Scientist: A phenylalanine on one strand of the target offers its aromatic ring to a binder, with an aspartate and an arginine nearby. The target is SsrA-binding protein from unclassified Candidatus Omnitrophota, with this sequence: METKTLATNKRAGLRYEFLDKFEAGIELRGSEVKSLRQSKVDLSDSFVRIDNGEAFIHNLHISPYKQASYENVSPLRIRKILLHKQEIIKLFAKMKQKSLTIIPLSLYFNQTGRVKLNLALAKGRRLYDQREKIKKKEFLARMQKIGVNKRM

The starting design is a 65-residue helical minibinder: DDESREQMMAAFRKMKKFIPDGLGALAAMLYWEFLDKNPEARKNPQDPKNLEAALKYVLEQLAKQ

Predicted structure:
């Protein structure tokens, strides 16, 4: 059975240096799996955190499944990442040592029909060119005006 | 809870206009980091004062590269 890609983070390679890539499971509810079969998912702003020895994906948007409207599942609920505890410990140590982040590269159904994430341990690339620096200065100047004039 | 996350995501979407394309995941992670450090902002994330502080933090962290 071939794999089926549901979503990709197309621009990640432009902004991140990938130090490691790995597959992980994700804890989902039945209605979420049904929505994924319709490819109703966005991982553009998703990131993974490790809290209390467990890994969680944040900002993963899975649209509600209309035929299950009696079950209100938040599209942006925090979802547990299924990794072995020793893998999570190793990732956490690397993240602290090198100031790295974990981002999703893709979400897919694997050969056995299970939902999987391809994750990357990543470092942000040097982020500024001249135009971005100018946009930052303009924004900060505008925000200073807003802060001074909040009572207007 | 789910209502609080909706409020935080709504605030992030307002800031996203000022974030370079492709850096959404890092910016979101930095925003959540800001909220962890600032419990008052977490309670009212769309308040203009909290939004300004959050965006300043995110942009400053992105600039440190």
């Amino acid at each position: 059975m071939e794999t089926k890609t549901l979503a990709t983070n197309k621009r990640a390679g432009l902004r991140y240096e990938f130090l490691d890539k790995f597959e992980a499971g994700i804890e989902l509810r039945g209605s979420e799996v049904k929505s994924l079969r319709q490819s109703k998912v966005d991982l553009s702003d998703s990131f993974v955190r490790i809290d209390n020895g467990e890994a969680f994906i944040h900002n993963l948007h899975i649209s509600p499944y209309k035929q299950a409207s009696y079950e209100n599942v938040s599209p942006l609920r925090i979802r547990k990442i299924l990794l072995h505890k020793q893998e999570i410990i190793k990732l956490f140590a690397k993240m602290k040592q090198k100031s790295l982040t974990i981002i999703p590269l893709s979400l897919y159904f694997n050969q056995t029909g299970r939902v999987k994430l391809n994750l990357a341990l990543a470092k942000g690339r040097r982020l500024y060119d001249q135009r971005e620096k100018i946009k930052k200065k303009e924004f900060l100047a505008r925000m200073q005006k807003i802060g001074v004039n909040k009572r207007m | 809870d789910d209502e609080s996350r909706e409020q935080m995501m709504a605030a992030f979407r307002k800031m996203k206009k000022f974030i370079p394309d492709g850096l959404g995941a890092l910016a979101a992670m930095l925003y959540w980091e800001f909220l962890d450090k600032n419990p008052e902002a977490r309670k009212n994330p769309q308040d203009p004062k909290n939004l300004e502080a959050a965006l300043k933090y995110v942009l400053e962290q992105l600039a440190k590269q």

Colleague: The structures here are modelled, and every effect on binding is a prediction, not a measurement. Each mutant is built on the current lead, meaning the best binder so far.

Scientist: Were the binder to carry F12S, how would it fare against the starting design?

Colleague: Likely worse. Phe12, in the binder's first helix, rests against the target's Asp45, and the serine mutant has no reliable pose. Serine is probably too small to cover that surface, so Phe12 stays.

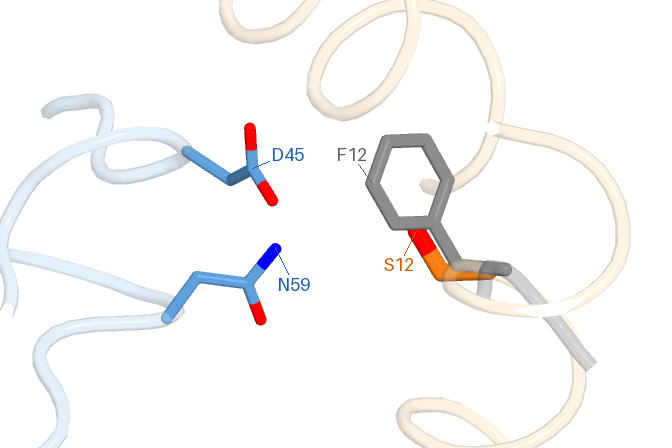
F12S laid onto the earlier pose near target Asp45 and Asn59, with the old side chain gray, the new one orange and target residues blue. Throughout, dashed lines are the polar contacts of just the one model drawn; the text goes by what most predictions agree on, which may be fewer bonds.

Scientist: How would you characterise E60R/A63V?

Colleague: Predicted binding is essentially unchanged. In the binder's fourth helix, position 60 loses a faint touch on target Lys136. Binder Ala63 packs against target Tyr128 and forms a backbone hydrogen bond with it, whereas valine only grazes target Arg126 and Leu127. The backbone bond from binder Gln65 to Arg126 also goes. These contacts seem dispensable, but neither mutation is kept.

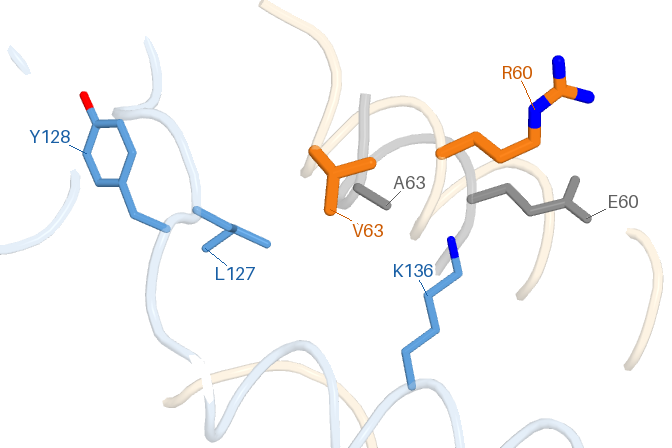
E60R/A63V beside target Leu127, Tyr128 and Lys136.

Scientist: True or false: A28W/E52I and the current lead bind about equally?

Colleague: False; the mutant is predicted to bind worse. Ala28, in the binder's second helix, sits against that strand phenylalanine, the target's Phe47, while binder Glu52 meets target Met143. The mutant cannot be placed with confidence. Tryptophan may crowd Phe47, though either mutation could be responsible.

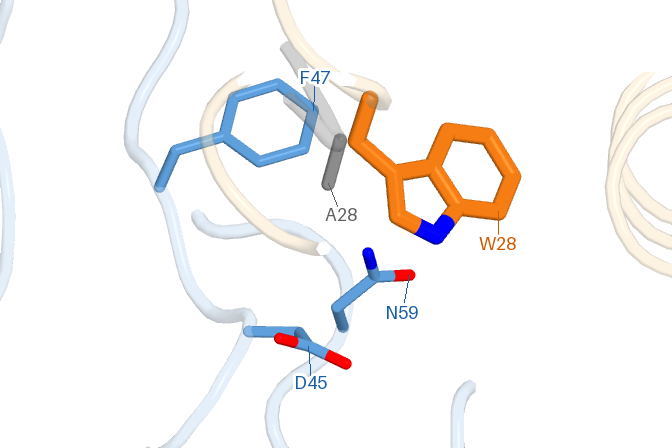
A28W with target Asp45, Phe47 and Asn59.

Scientist: How would a binder carrying R13K/A25P fare?

Colleague: Likely better, and it becomes the current lead. Binder Pro25 keeps alanine's contacts with target Asp45 and Ile103 and adds Ser44. Proline often suits the start of a helix, and here its ring may also fill space against the target. Binder position 13 loses a glancing contact with target Leu76, and binder Gln65 loses its backbone bond to target Arg126. Proline is a plausible contributor, but the mutations arrive together.

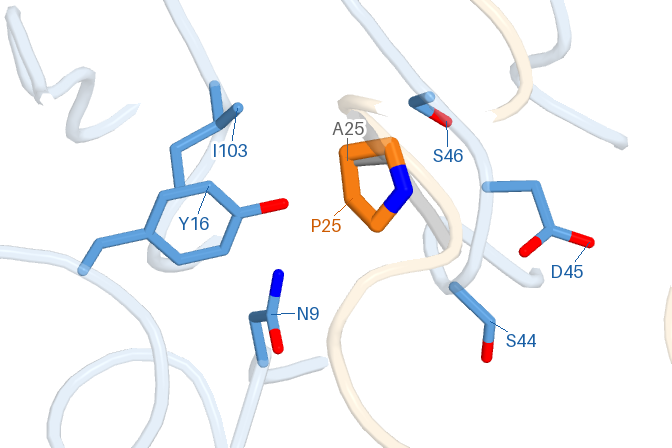
A25P among target Ser44, Asp45 and Ile103.

Scientist: What is the binding outcome of E52R/Q65D?

Colleague: No real change is predicted, so the lead stands. In this lead, binder Glu52 has no stable partner, while arginine reaches target Met143. At the binder's tail, Asp65 trades glutamine's light touch on target Ser99 for a backbone hydrogen bond to Arg126. The added contacts bring no evident benefit.

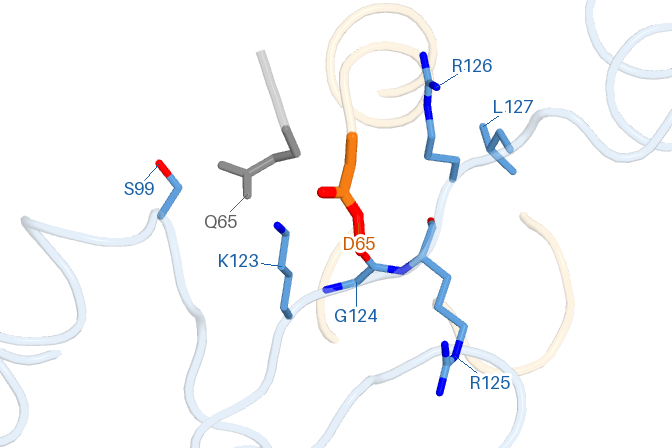
Q65D near target Ser99, Arg125 and Arg126.

Scientist: Suppose I claim that F18R/A28L binds about as well as the lead.

Colleague: False; its predicted binding is far worse, with no dependable pose. Binder Phe18 has no lasting target contact in this lead, while binder Ala28 lies against target Phe47. Leucine, like tryptophan, may be too bulky there, although a charge at position 18 could also disturb the binder.

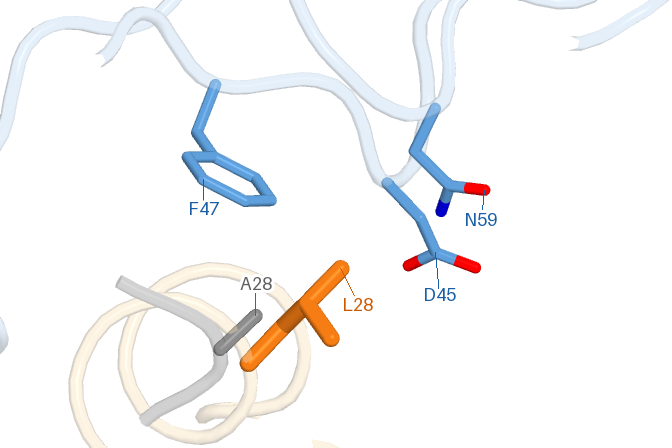
A28L beside target Asp45, Phe47 and Asn59.

Scientist: Were the binder to carry R5K/P20L/L23G, how would it compare?

Colleague: Likely far worse. Binder Arg5 lies against target Ile78. In the loop after the binder's first helix, Pro20 brushes target Arg15, and Leu23 packs against target Arg15 and Leu127. No convincing pose survives. Removing proline and adding glycine could loosen that loop, but the individual effects are unresolved.

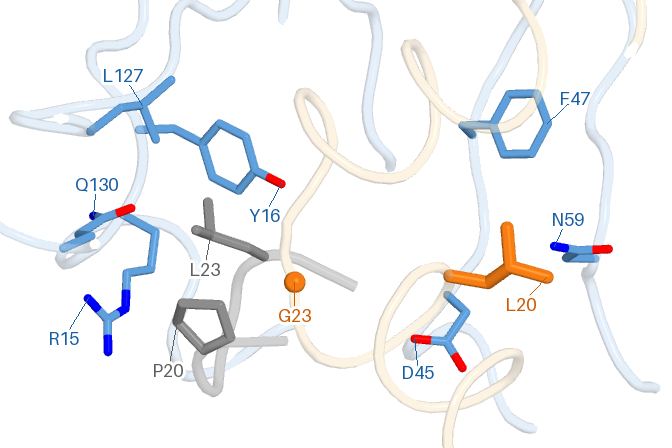
P20L/L23G laid onto the earlier pose, with target Arg15, Tyr16 and Leu127.

Scientist: Characterise the outcome of L23W/P25F.

Colleague: Binding is predicted to be severely impaired. Binder Pro25 fits against target Ser44, Asp45 and Ile103, and binder Leu23 against target Arg15 and Leu127. Large aromatic rings may overfill one or both places, though the mutant's placement is too uncertain to show a clash.

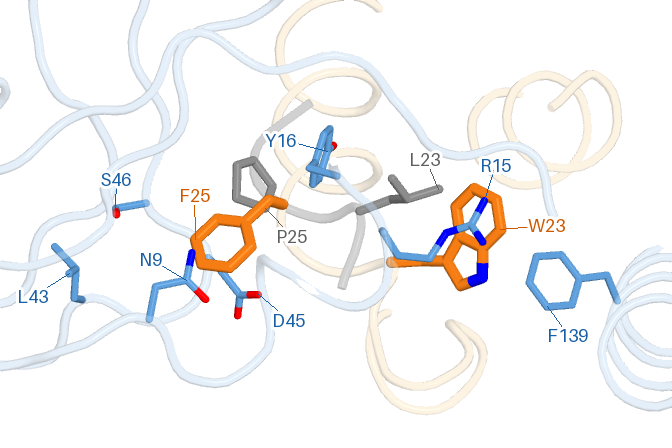
L23W/P25F with target Arg15, Tyr16 and Asp45.

Scientist: True or false: P20N/L23M/L62Y is on par with the lead?

Colleague: False; it is expected to bind far worse. Besides altering binder Leu23, it replaces the binder's Pro20 and Leu62, which only skim target Arg15 and Leu127 respectively. Those light contacts explain little, and the mutant has no trustworthy pose. The cost might lie in the binder's own loop shape or helix packing.

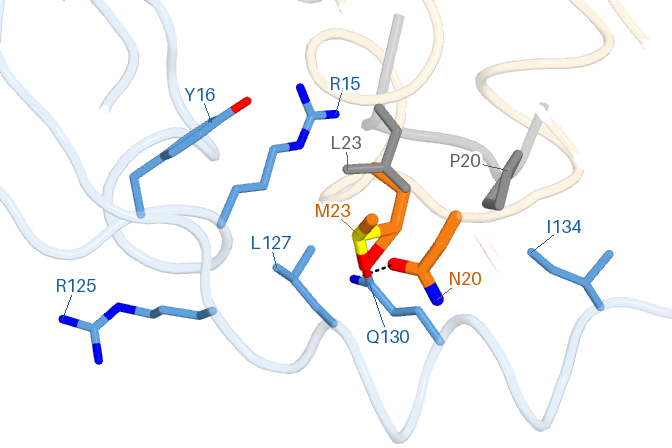
P20N/L23M near target Arg15, Tyr16 and Leu127.

Scientist: How would F18I/L23M/M29H fare?

Colleague: Likely better, and all three mutations carry forward. Binder His29 preserves methionine's packing against target Phe47 and Thr101, reaches Arg49, and hydrogen-bonds to Thr101. A ring with polar nitrogens plausibly suits this partly aromatic, partly polar patch, although its effect is not isolated. Binder Ile18, like the phenylalanine before it, makes no consistent contact. Binder Met23 keeps target Arg15 but loses Leu127. Since methionine is acceptable here, the previous mutant's trouble more likely involves P20N or L62Y.

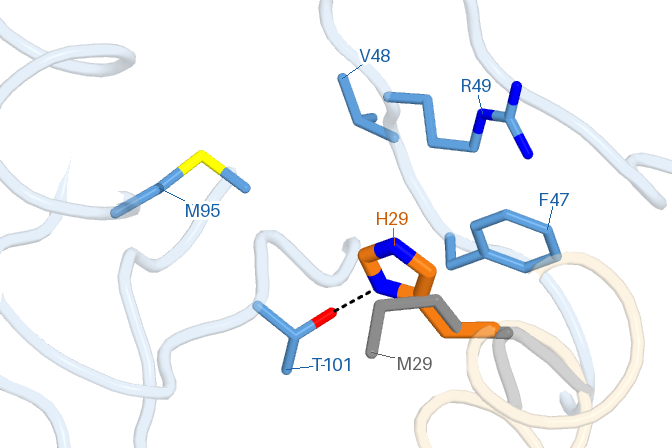
M29H among target Phe47, Arg49 and Thr101.

Scientist: What happens to binding with F12Y/G24D/L62E?

Colleague: It falls sharply in the prediction, leaving no credible pose. Binder Phe12 rests on target Asp45, and binder Gly24 lies just within reach of target Tyr16, Ser44 and Asp45. Aspartate at 24 would add bulk and negative charge beside an acidic residue. That may be the problem, but tyrosine's hydroxyl or the charge replacing binder Leu62 could contribute.

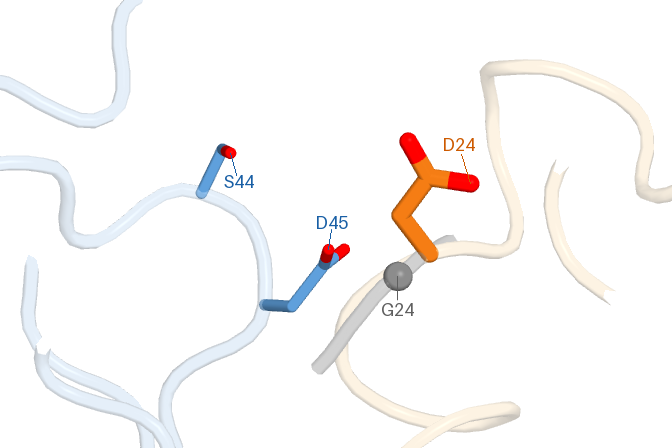
G24D laid onto the earlier pose beside target Ser44 and Asp45.

Scientist: My claim is that D2E/A28E and the lead bind about equally. Is that true?

Colleague: No; the computed outcome is far worse, and the pose is unresolved. Binder Asp2 contacts target Ser74, and glutamate keeps its charge while adding length. At binder position 28, glutamate puts a larger, charged group against target Phe47 and near Asp45. That looks more disruptive, though D2E is not cleared.

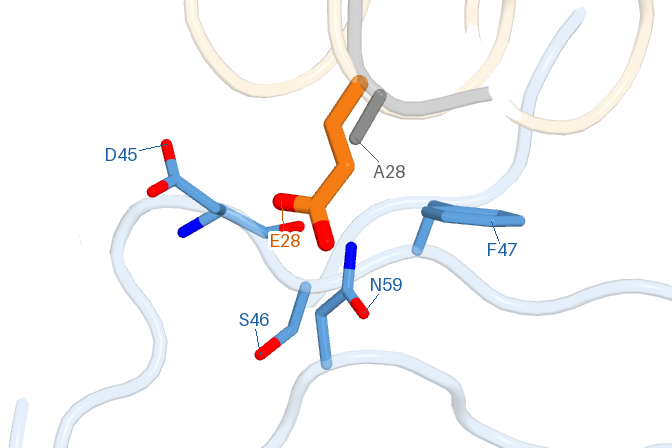
A28E laid onto the earlier pose with target Asp45, Phe47 and Asn59.

Scientist: Were the binder to carry E52R alone, how would it do?

Colleague: Likely on par with the lead, so it is not kept. Binder Glu52 has no regular partner, whereas arginine packs against target Ile146 and Gly147 and hydrogen-bonds to the Ile146 backbone. Holding a flexible side chain near the target's chain end may cost as much as it gains.

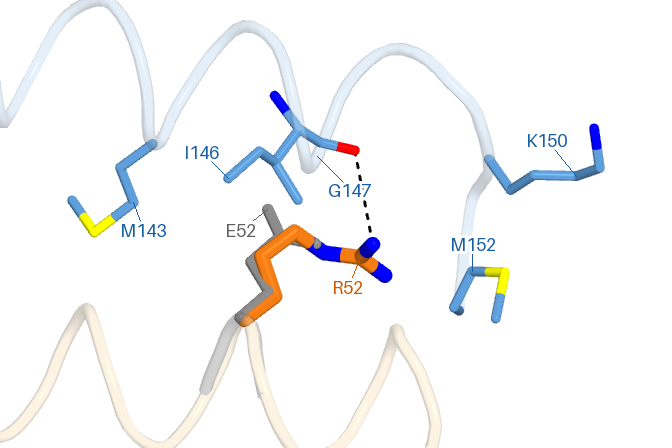
E52R near target Met143, Ile146 and Gly147, with the old binder laid onto the new pose.

Scientist: And how would you characterise Q65D alone?

Colleague: Modelled binding is about the same, and glutamine stays. Binder Gln65 grazes target Gly124, Arg125 and Arg126, while aspartate grazes Arg126 and Tyr128. An acid near arginines sounds attractive, but the binder's terminal residue may be too mobile to profit.

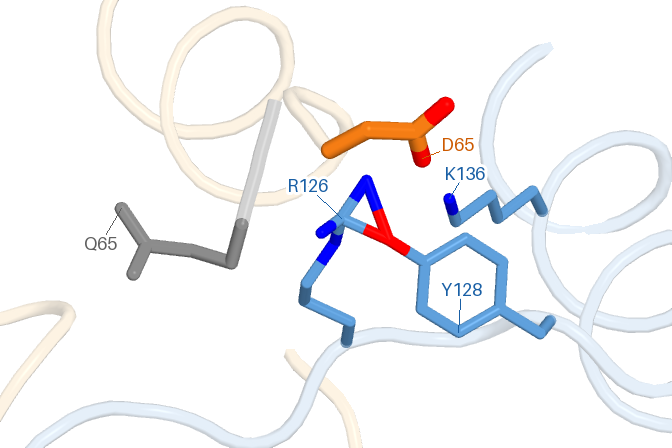
Q65D near target Arg126 and Tyr128, with the old binder laid onto the new pose.

Scientist: True or false: D2E/M23Q matches the lead?

Colleague: False; it is predicted to bind far worse, with no well-defined pose. Binder Met23 lies along target Arg15, and polar glutamine may be a poorer partner for arginine's hydrocarbon stem. However, D2E, beside target Ser74, is now shared by two poor mutants, so the blame remains open.

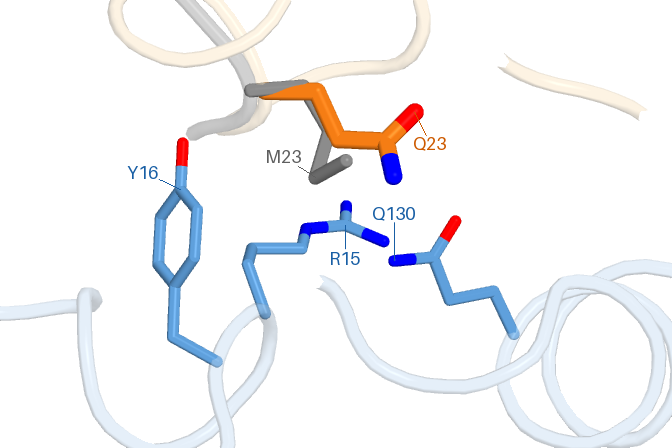
M23Q laid onto the earlier pose near target Arg15 and Tyr16.

Scientist: How would the binder fare with F12R?

Colleague: Likely worse. Arginine gives up phenylalanine's packing against target Asp45 and only brushes Asn59. The binder shifts, and its Arg5, Met9 and Lys16 lose their packing against target Ile78, Asn59 and Asp45 respectively. Binder Trp32 and Glu52 pick up target Ile78 and Met143, but binder Arg42 approaches the similarly charged target Arg49. Together with F12S, this suggests that the ring's shape matters more than offering Asp45 an opposite charge.

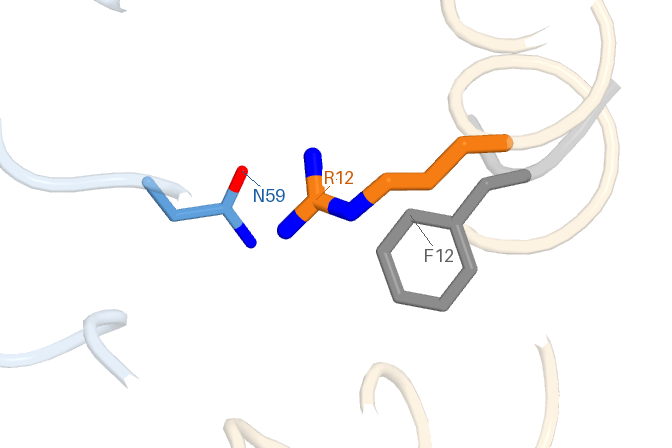
F12R beside target Asn59, with the old binder laid onto the new pose.

Scientist: Describe the outcome of W32R.

Colleague: Predicted binding is greatly impaired. Binder Trp32 covers target Phe47 and Asn59, and with arginine there is no reliable placement. Repulsion from the target's nearby Arg49 is a reasonable explanation.

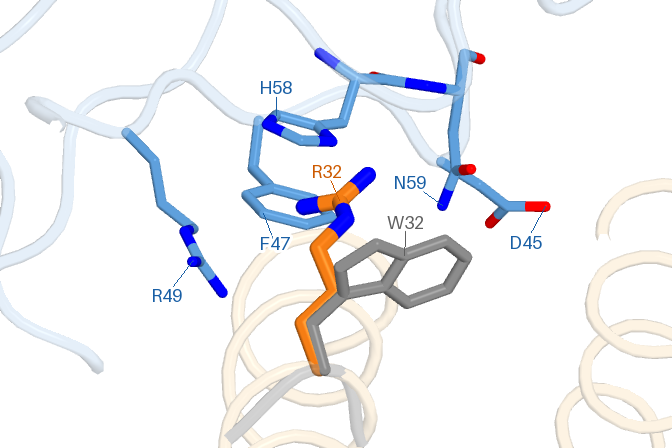
W32R laid onto the earlier pose with target Phe47, Arg49 and Asn59.

Scientist: True or false: L55I binds about as well as the lead?

Colleague: False; it is predicted to bind better and becomes the current lead. Leu55, in the binder's fourth helix, has no persistent contact in the preceding lead, but isoleucine packs against Phe139 and Met143 on a target helix. Binder Pro20 also gains contact with target Glu132. Branching closer to the backbone apparently presents the hydrophobic surface at a more useful angle.

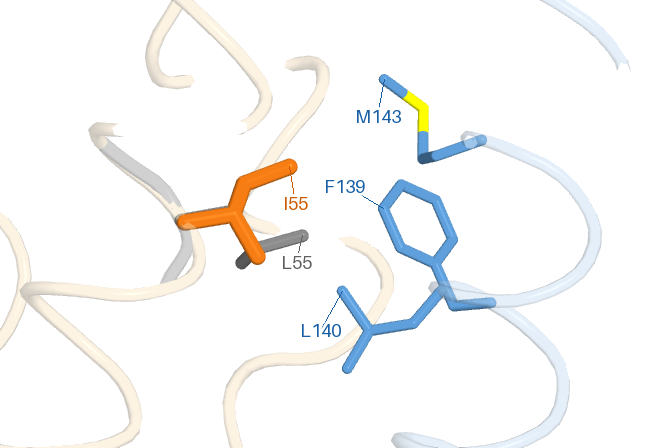
L55I with target Phe139, Leu140 and Met143, with the old binder laid onto the new pose.

Scientist: Were the binder to carry M9F/W32N, how would it fare?

Colleague: Likely better, and both mutations are kept. Binder Phe9 retains methionine's contact with target Leu76 and exchanges Asp45 for Asn59. Binder Asn32 still meets target Phe47, and adds packing and a hydrogen bond with Arg49. Meanwhile, binder Pro25 loses target Asp45, and binder His29 loses target Arg49. A neutral amide may suit Arg49 where another arginine does not, but neither mutation can take sole credit.

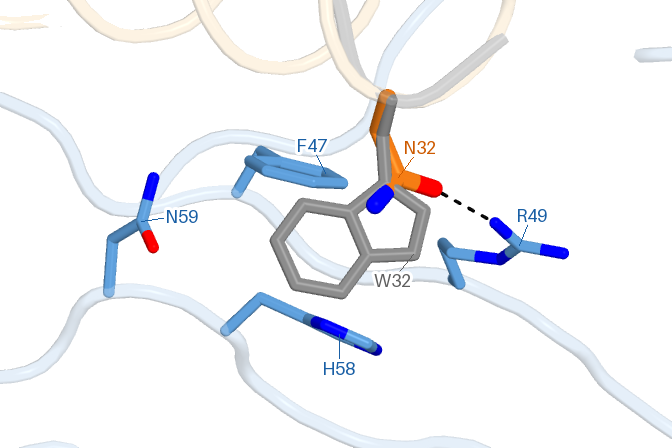
W32N beside target Phe47, Arg49 and Asn59.

Scientist: Which design is best overall?

Colleague: The one carrying M9F/R13K/F18I/L23M/A25P/M29H/W32N/L55I, which has a confidently modelled interface and is predicted to bind far better than the start. Its sequence is: DDESREQMFAAFKKMKKIIPDGMGPLAAHLYNEFLDKNPEARKNPQDPKNLEAAIKYVLEQLAKQ

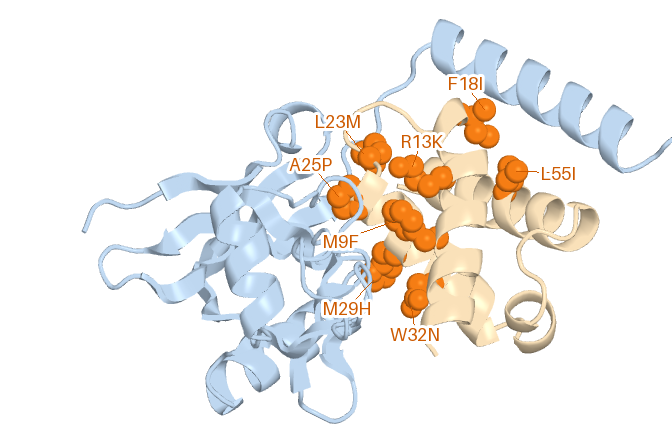
The whole final complex, with the target pale blue, the binder pale orange and side chains that differ from the start as orange spheres.

Scientist: So what does this target want from a binder?

Colleague: The predictions favor a close fit between the binder's second helix and the target's strands. That means small Ala28 against target Phe47, compact Pro25 against target Ser44 and Ile103, and polar partners alongside: binder His29 for target Thr101, and binder Asn32 and Asp36 for target Arg49, the aspartate forming a salt bridge. Several of these preferences rest on combined mutations.

On the binder's first helix, they favor aromatic Phe12 and positive Lys16 at target Asp45, with binder Phe9 against target Asn59 and Leu76. The binder's loop makes backbone hydrogen bonds to target Arg15 and Tyr16, and accommodates leucine or methionine at position 23. On its fourth helix, branched, hydrophobic Ile55 suits target Phe139 and Met143.

The predictions argue against serine or arginine at binder position 12 and arginine at 32. Less directly, they discourage larger side chains at 28, an acid at 24, bulky rings at 23 and 25, and replacing Pro20. Changing the charges at binder positions 52, 60 and 65 offers little predicted gain.